Review of nanobody variants against a DUF4258 domain-containing protein

The surface that the nanobody covered on this DUF4258 domain-containing protein consisted mainly of beta strands, bordered by loops and a little helix. It mixed hydrophobic side chains with both positive and negative charges. All structures and outcomes described here came from computational prediction, and none was tested by experiment.

Target sequence: MNEKLILQTIAFMINNGARIIETGHATERMEERRINKRDIVEILLNPTYISNERESNQYYGKNNYRVMGKHDWSVVVSVYYPEKLIIITVID

Starting nanobody (VHH, 117 residues): QVQLVESGGGLVQSGDSLRLSCTASGRISDFNFVGWYRQAPGKRRELVADIFRDGRTDYADSVKGRFTISRDNTKDTVYLQMNSLKPEDTAVYYCNALDLRESEEYWGKGTQVTVSS

Modelled complex:
């Protein structure tokens, strides 16, 4: 895995109109934490840490990444290049 | 393997309506998202409308109030009702379905919609 390339890909997608779509679970967690979509975008564009979730097997699919940013909040995002970023969950 | 088959495209005049259909070879209710994207020549493929498993809908700003997505789980079909069509709506319209559990994304072959002034 090339972490820098994945972050660059995500930033490229956001800056070029990719859809950011929350699962029902993600929406519930965002409401509980008072984390909104603007916060999610800020985390994805200004990350402090990223990991591939392949080893934890806690999330759906093979395209899942945990991205940490402001306030040590994390977003688990699934990448469907180039059209979609799926927000699987948020972690505080 | 799921197949998505679009129908209902055609050539119409500005102000007309069209209804697109997308029929899945499997259970449409098994997908997290099913929806419509469109691509005009030289442009990026963009979202038109999505319907989520839980019934939520999402629309591109350019089509809000004119287009309606709906789902009939008994026919494994998703519809896009397109009213007040404009030349800017001219594109190939693709059905898309996403199964997050299996990390599987499916695209139809697309149906052409052409709106003349």
């Amino acid at each position: 895995m090339n972490e820098k390339l994945i972050l660059q890909t995500i930033a490229f997608m956001i800056n070029n109109g990719a859809r950011i779509i929350e699962t029902g679970h993600a929406t519930e967690r965002m409401e509980e934490r008072r984390i909104n979509k603007r916060d999610i975008v800020e985390i994805l564009l200004n990350p402090t840490y990223i990991s591939n979730e392949r080893e934890s097997n806690q999330y759906y699919g093979k395209n899942n990444y945990r991205v940490m940013g402001k306030h040590d909040w994390s977003v688990v995002v699934s990448v469907y290049y180039p059209e979609k970023l799926i927000i699987i969950t948020v972690i505080d | 393997q799921v197949q998505l088959v679009e129908s209902g495209g055609g050539l119409v005049q500005s102000g007309d309506s069209l209804r697109l259909s997308c029929t899945a070879s499997g259970r449409i209710s098994d997908f997290n998202f099913v929806g419509w994207y469109r691509q005009a020549p030289g442009k990026r493929r963009e979202l038109v409308a999505d319907i989520f498993r839980d019934g939520r809908t999402d629309y591109a700003d350019s089509v809000k109030g004119r287009f309606t997505i709906s789902r009939d789980n008994t026919k494994d079909t998703v519809y896009l009702q397109m009213n007040s069509l404009k030349p800017e709506d001219t594109a190939v319209y693709y059905c898309n379905a996403l199964d997050l559990r299996e990390s599987e994304e499916y695209w139809g072959k697309g149906t052409q919609v052409t709106v003349s002034s």

Residues are numbered sequentially along each chain, not by an antibody numbering scheme. The starting design could not be placed on the target with confidence. Each variant was made from the best design so far and compared with it.

Variant 1. After mutation of the binder's Ser103 to Phe, in CDR3, the predicted affinity was lower. The mutation replaced a small polar side chain with an aromatic ring. Neither design had a dependable binding position, so no particular contact could explain the decline, and the starting design was kept.

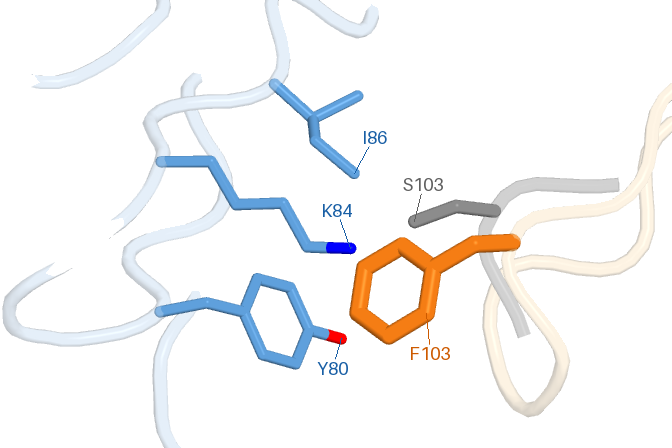
Ser103 to Phe near target Tyr80, Lys84 and Ile86, with the old binder overlaid on the new pose, the old side chain in gray, the new one in orange and target residues in blue. In every panel, a dashed line is a polar contact in that particular model; a bond that most other predictions lack is treated as absent in the text.

Variant 2. With the binder's Tyr59 changed to Phe, in CDR2, engagement with the target was predicted to be enhanced. The mutation removed only a hydroxyl group, and Phe59 made no consistent contact with the target. Any benefit was therefore probably indirect, perhaps through the way CDR2 sat against the rest of the nanobody. This became the best design so far, and its modelled interface gave a basis for comparing contacts.

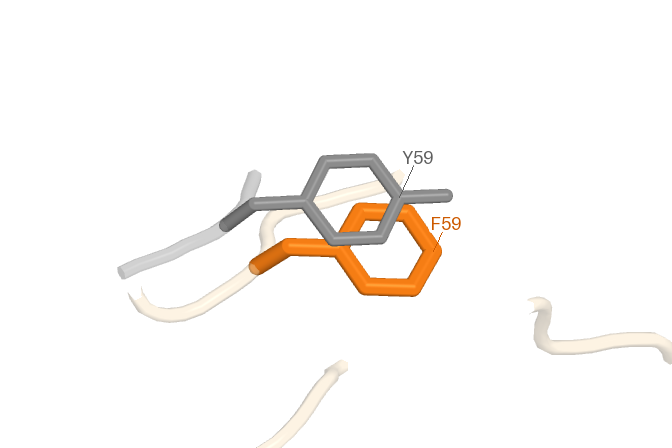
Tyr59 to Phe, with no target residue close enough to be drawn.

Variant 3. With the binder's Phe33 changed to Leu in CDR1 and Ser103 to Val in CDR3, predicted binding worsened. Phe33 had rested against the target's Ile21, Lys84 and Ile86, and Ser103 against its Lys62. The variant had no reliable placement. Leucine offered less hydrophobic surface and valine lacked the serine hydroxyl, but the two effects could not be separated. Neither mutation was kept.

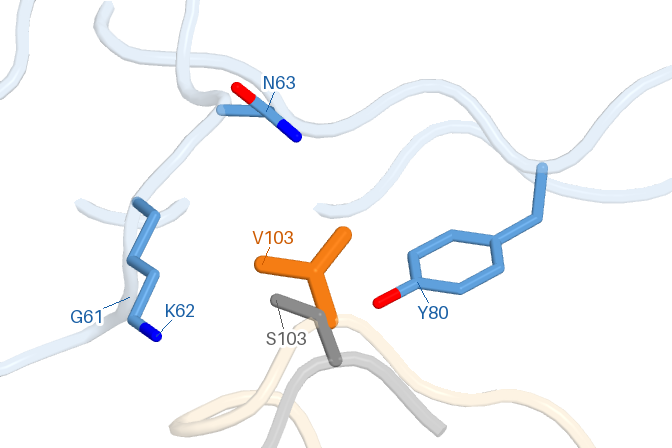
Ser103 to Val, with target Gly61, Lys62, Asn63 and Tyr80.

Variant 4. Mutating the binder's Glu102 to Asp, in CDR3, was predicted to be strongly detrimental to binding. Glu102 had made no lasting contact with the target, yet shortening it by one methylene, with the charge unchanged, left the binding position uncertain. The contacts did not explain this, although a change in the loop's preferred shape was a possibility. Glu102 stayed.

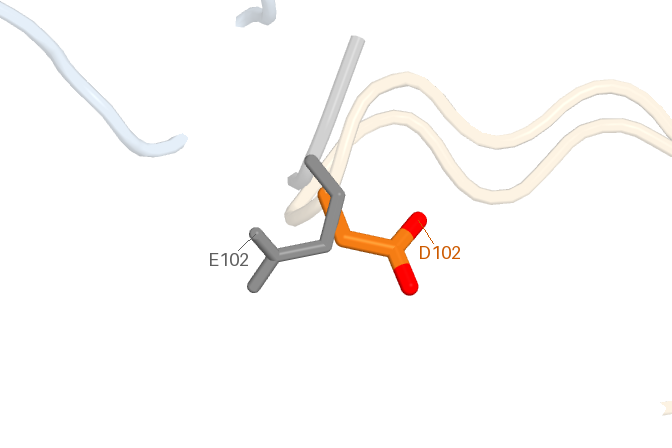
Glu102 to Asp, with no target residue within drawing range.

Variant 5. After Ser103 to Trp, the binder was expected to hold the target much more loosely than the best design so far. The serine had lain against Lys62 in a target loop, whereas the tryptophan variant could not be positioned reliably. A plausible reading was that the large indole did not fit where CDR3 approached that loop. The serine was retained.

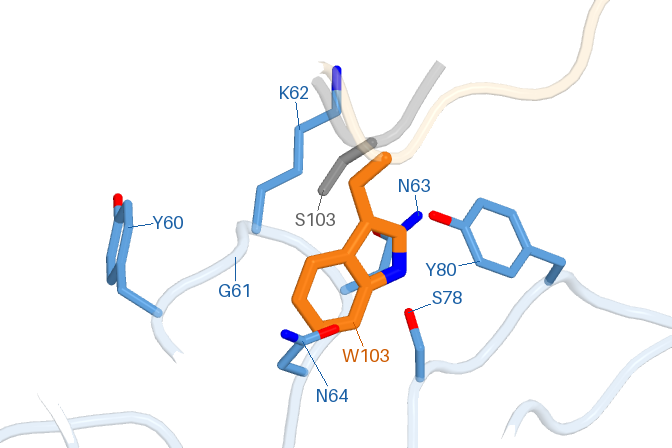
Ser103 to Trp, overlaid on the earlier pose, with target residues including Lys62, Asn63, Asn64 and Tyr80.

Variant 6. After the binder's Phe33 was changed to Gly and Ser103 to Asp, the computed affinity was much lower. No dependable pose remained. Glycine removed the entire side chain that had covered the target's Ile21, Lys84 and Ile86. Aspartate might in principle have paired with the target's Lys62, but it also added a negative charge between the binder's Glu102 and Glu104. Either mutation could have caused the loss, and both were discarded.

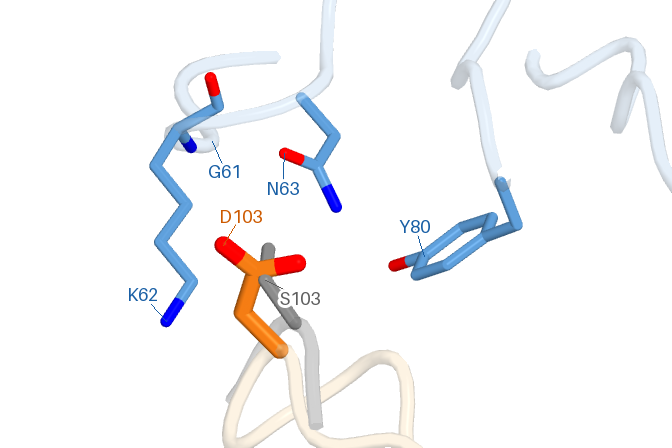
Ser103 to Asp, overlaid on the earlier pose, with target Gly61, Lys62, Asn63 and Tyr80.

Variant 7. With the binder's Arg56 changed to Asn, in CDR2, engagement was predicted to be severely impaired. Arg56 had formed a hydrogen bond to the backbone of the target's Glu22, and without it the binder's placement became unclear. Asparagine can also donate hydrogen bonds, but it is neutral and much shorter, so it probably could not reach the same backbone. Arg56 stayed.

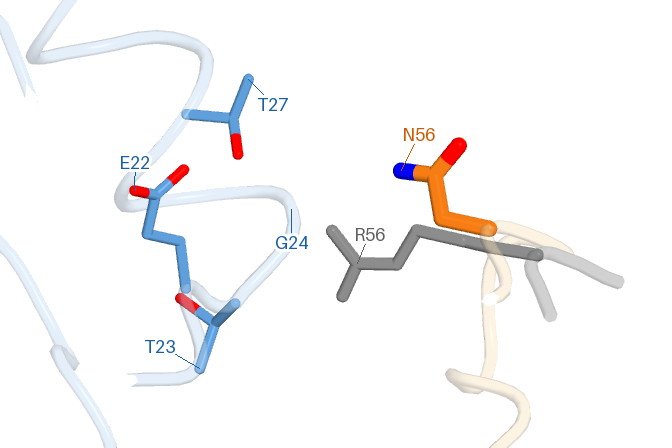
Arg56 to Asn, with target Glu22, Thr23, Gly24 and Thr27.

Variant 8. With the binder's Phe33 changed to Trp and Ser103 to Thr, modelled binding worsened sharply. The earlier contacts, from position 33 to the target's Ile21, Lys84 and Ile86 and from position 103 to its Lys62, gave way to an unresolved pose. Both mutations kept the general chemistry while adding bulk. Crowding was a possible cause, but it could not be assigned to either site, and the pair was dropped.

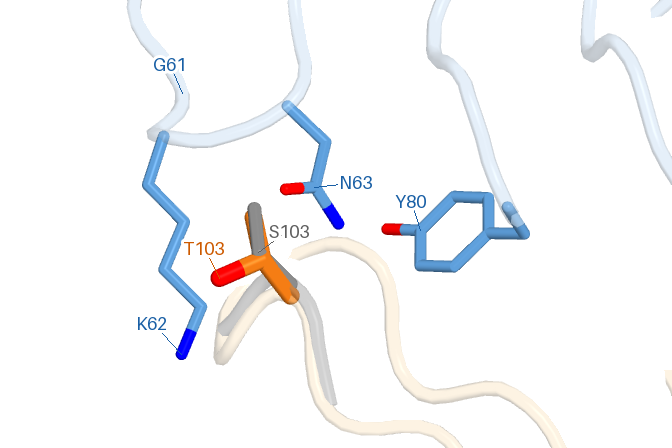
Ser103 to Thr, overlaid on the earlier pose, with target Gly61, Lys62, Asn63 and Tyr80.

Variant 9. Mutating the binder's Asp50 to Pro, at the start of CDR2, was predicted to be highly unfavorable for binding. Asp50 had formed a salt bridge with the target's Arg19, and the variant had no trustworthy binding position. Proline removed the charge, and because it lacks a backbone NH it may also have disturbed the local fold. Asp50 was retained.

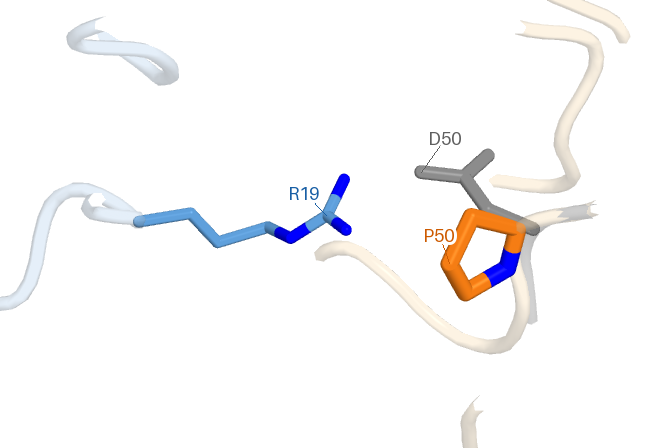
Asp50 to Pro, overlaid on the earlier pose, with target Arg19.

Variant 10. After Phe33 to Leu and Arg56 to Trp, the binder was predicted to hold the target more loosely than the best design so far. Leu33 only grazed the target's Ile21, where phenylalanine had also reached Lys84 and Ile86. Trp56 found no stable partner in place of the hydrogen bond to the target's Glu22 backbone. The binder's framework Arg44 also lost contact with the target's Asn16. Both mutated sites had thus given up interactions, and neither mutation was carried forward.

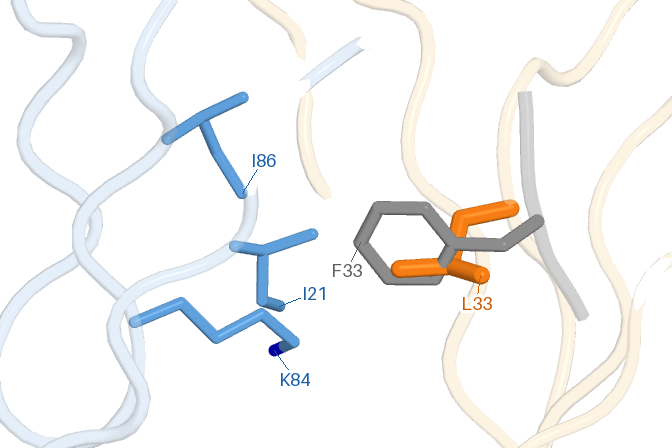
Phe33 to Leu, with target Ile21, Lys84 and Ile86.

Variant 11. After the binder's Asp50 was changed to Gly, the predicted affinity was far lower. The salt bridge partner of the target's Arg19 was gone, and the pose was again uncertain. Flexible glycine and rigid proline had fared similarly, which pointed to the missing carboxylate as the shared cause, although both can also destabilize a strand. The aspartate stayed.

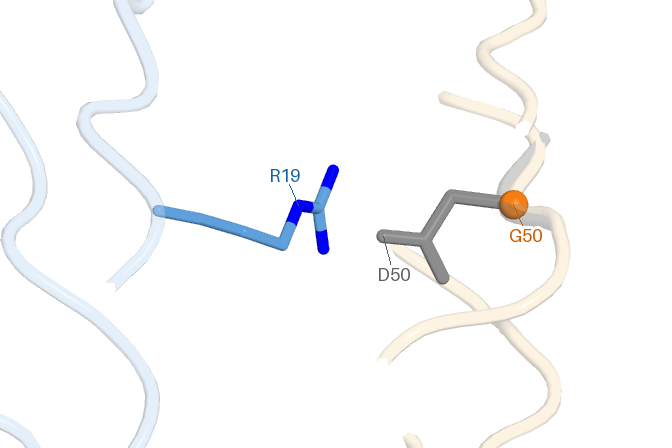
Asp50 to Gly, overlaid on the earlier pose, with target Arg19.

Variant 12. With the binder's Arg56 changed to Gly, engagement was expected to be greatly weakened. Glycine had no side chain to offer the target's Glu22 backbone, and the variant could not be placed reliably. Together with the asparagine and tryptophan variants, this suggested that the site needed the reach and hydrogen-bond donors of arginine, which was kept.

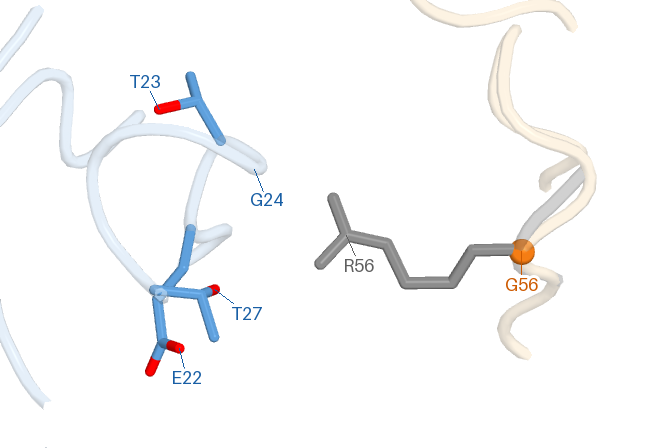
Arg56 to Gly, overlaid on the earlier pose, with target Glu22, Thr23, Gly24 and Thr27.

Variant 13. With the binder's Phe33 changed to Met, predicted binding improved. Met33 still lay against the target's Ile21 and Lys84 but no longer reached Ile86, and the contact between binder Arg44 and target Asn16 disappeared. The contacts alone therefore did not account for the gain. Methionine's long, unbranched side chain may have adapted to this surface better than a rigid ring or a branched leucine. This design, carrying Phe59 and Met33, became the best design so far.

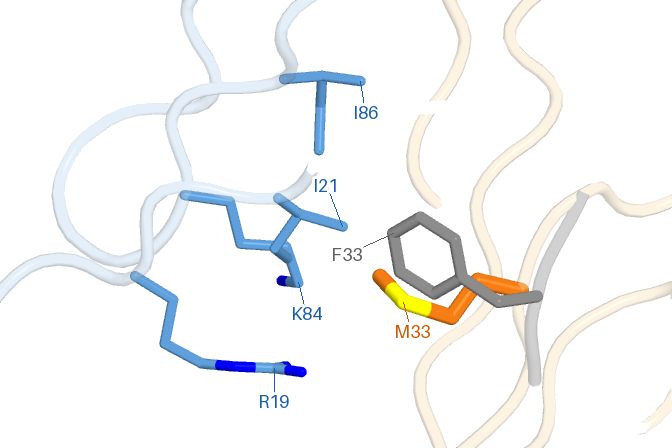
Phe33 to Met, with target Arg19, Ile21, Lys84 and Ile86.

Variant 14. Changing the binder's Leu98 to Gly and Ser103 to Tyr, both in CDR3, was predicted to be very damaging to binding. Leu98 had made hydrophobic contact with the target's Tyr80 and Ile86, and Ser103 had touched its Lys62. The variant had no clear binding position. It had lost a nonpolar side chain and gained a ring where other aromatic residues had fared poorly, so either mutation could have been responsible. Both were discarded.

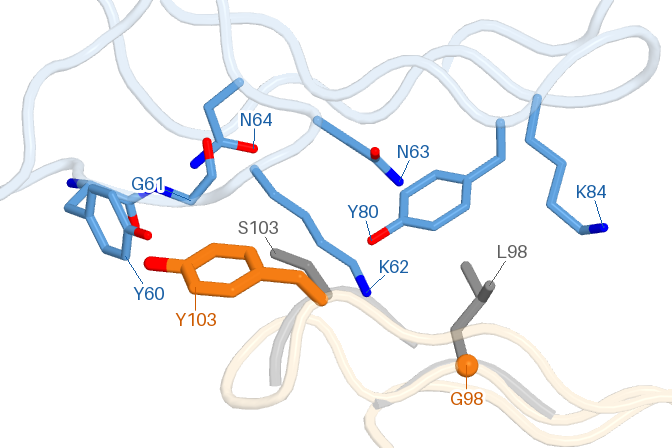
Leu98 to Gly and Ser103 to Tyr, overlaid on the earlier pose, with target residues including Lys62, Asn63, Tyr80 and Lys84.

Variant 15. After Asn32 to Phe in CDR1 and Leu98 to Ile in CDR3, the binder was predicted to hold the target much more tightly than the best design so far. Asn32 had made no consistent contact, whereas Phe32 settled against the target's Ile21, Thr23 and Ile86. Ile98 kept the contacts with the target's Tyr80 and Ile86 and added Lys84. Elsewhere, binder Leu100 gained contact with target Ile88, and binder Ser103 with target Asn63. Fuller burial of the target's hydrophobic strand surface was a likely explanation, though neither mutation was tested alone. Both were carried forward.

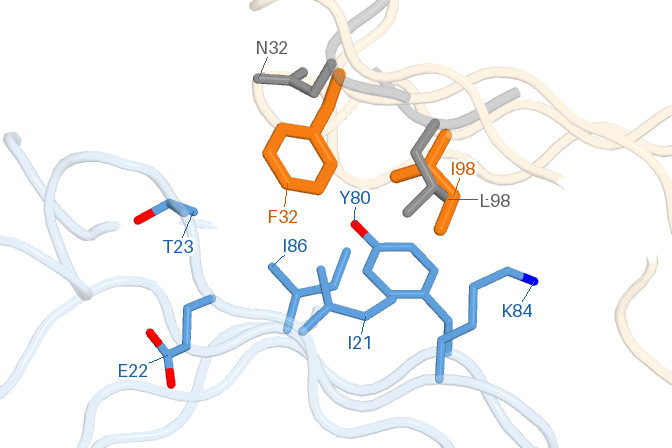
Asn32 to Phe and Leu98 to Ile, with target Ile21, Glu22, Thr23, Tyr80, Lys84 and Ile86.

Variant 16. After the binder's Ser103 was changed to Trp in this newer background, the computed affinity was much lower. The serine had touched the target's Lys62 and Asn63, but tryptophan lay against its Ile88 instead. The binder's Leu100 lost its own contact with Ile88, Met33 lost the target's Lys84, and Arg56 lost the hydrogen bond to the target's Glu22 backbone. The indole appeared to displace Leu100 and shift the binder, at a cost to all three CDRs. Ser103 was retained.

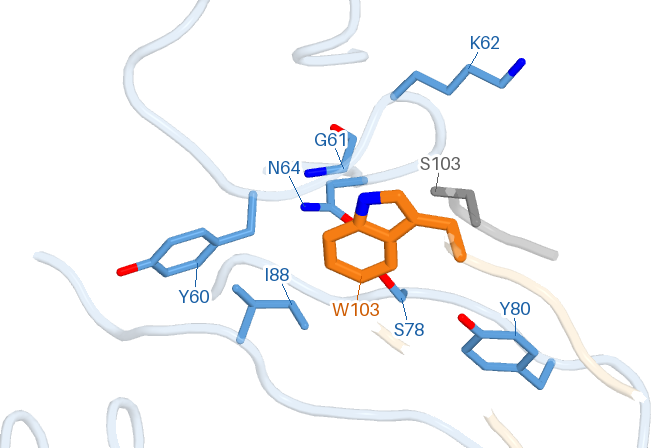
Ser103 to Trp, with target residues including Lys62, Asn64, Ser78, Tyr80 and Ile88.

Variant 17. With the binder's Glu102 changed to Asp in the same background, engagement was predicted to be impaired. Both glutamate and aspartate only brushed the target's Lys62, so the contacts gave no reason for the decline. Its direction agreed with variant 4, and Glu102 stayed.

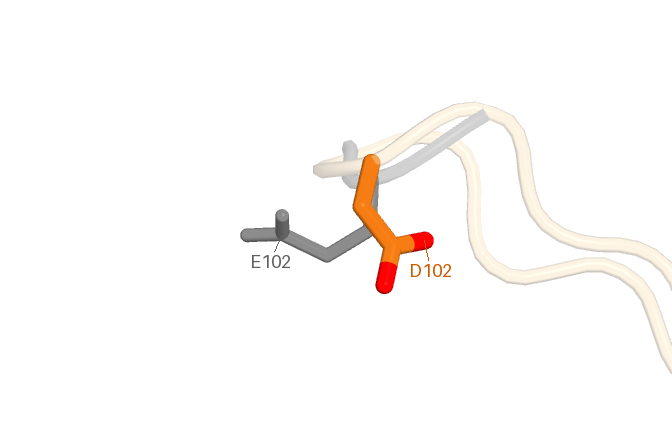
Glu102 to Asp, with no target residue near enough to be shown.

The best design overall was variant 15, which carried Asn32 to Phe, Phe33 to Met, Tyr59 to Phe and Leu98 to Ile. It was predicted to bind far better than the starting design, and its interface was modelled with confidence.

Final sequence: QVQLVESGGGLVQSGDSLRLSCTASGRISDFFMVGWYRQAPGKRRELVADIFRDGRTDFADSVKGRFTISRDNTKDTVYLQMNSLKPEDTAVYYCNAIDLRESEEYWGKGTQVTVSS

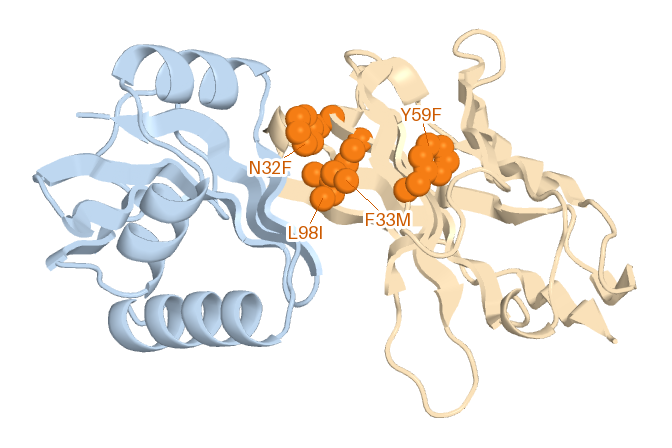
The whole final complex, with the target in pale blue, the binder in pale orange and side chains that differ from the start as orange spheres.

The predictions favored a binder that covered the target's Ile21, Tyr80, Ile86 and Ile88 with hydrophobic side chains. In the final design this meant an aromatic ring at 32, a flexible methionine at 33, and aliphatic residues at 98 and 100, with the binder's Phe52 adding contact to the target's Ile21.

Around that patch, the favored design matched the target's polar groups. Target Arg19 formed salt bridges with binder Asp50 and Asp58, made a hydrogen bond with Tyr37 and lay against Leu47. Target Lys84 paired with binder Glu105 and hydrogen-bonded to Asn96, while target Lys62 paired with binder Glu104. Target Glu83 met the framework through a salt bridge to Arg45 and packing with Tyr37 and Trp107, although the binder's Glu105 placed a like charge nearby. The target's Glu22 backbone took a hydrogen bond from binder Arg56. Of these polar binder positions, only 50 and 56 were mutated, so the importance of the others rested on the modelled structure.

The predictions argued against removing the acid at binder position 50, replacing the arginine at 56, or shortening Glu102. They also favored a small serine at 103, beside the target's Lys62 and Asn63, with the clearest evidence against large aromatic residues there. Leucine, glycine and tryptophan at 33, and glycine at 98, appeared only in poorer double mutants and warranted caution. Phe59 was favored as well, despite making no consistent contact with the target.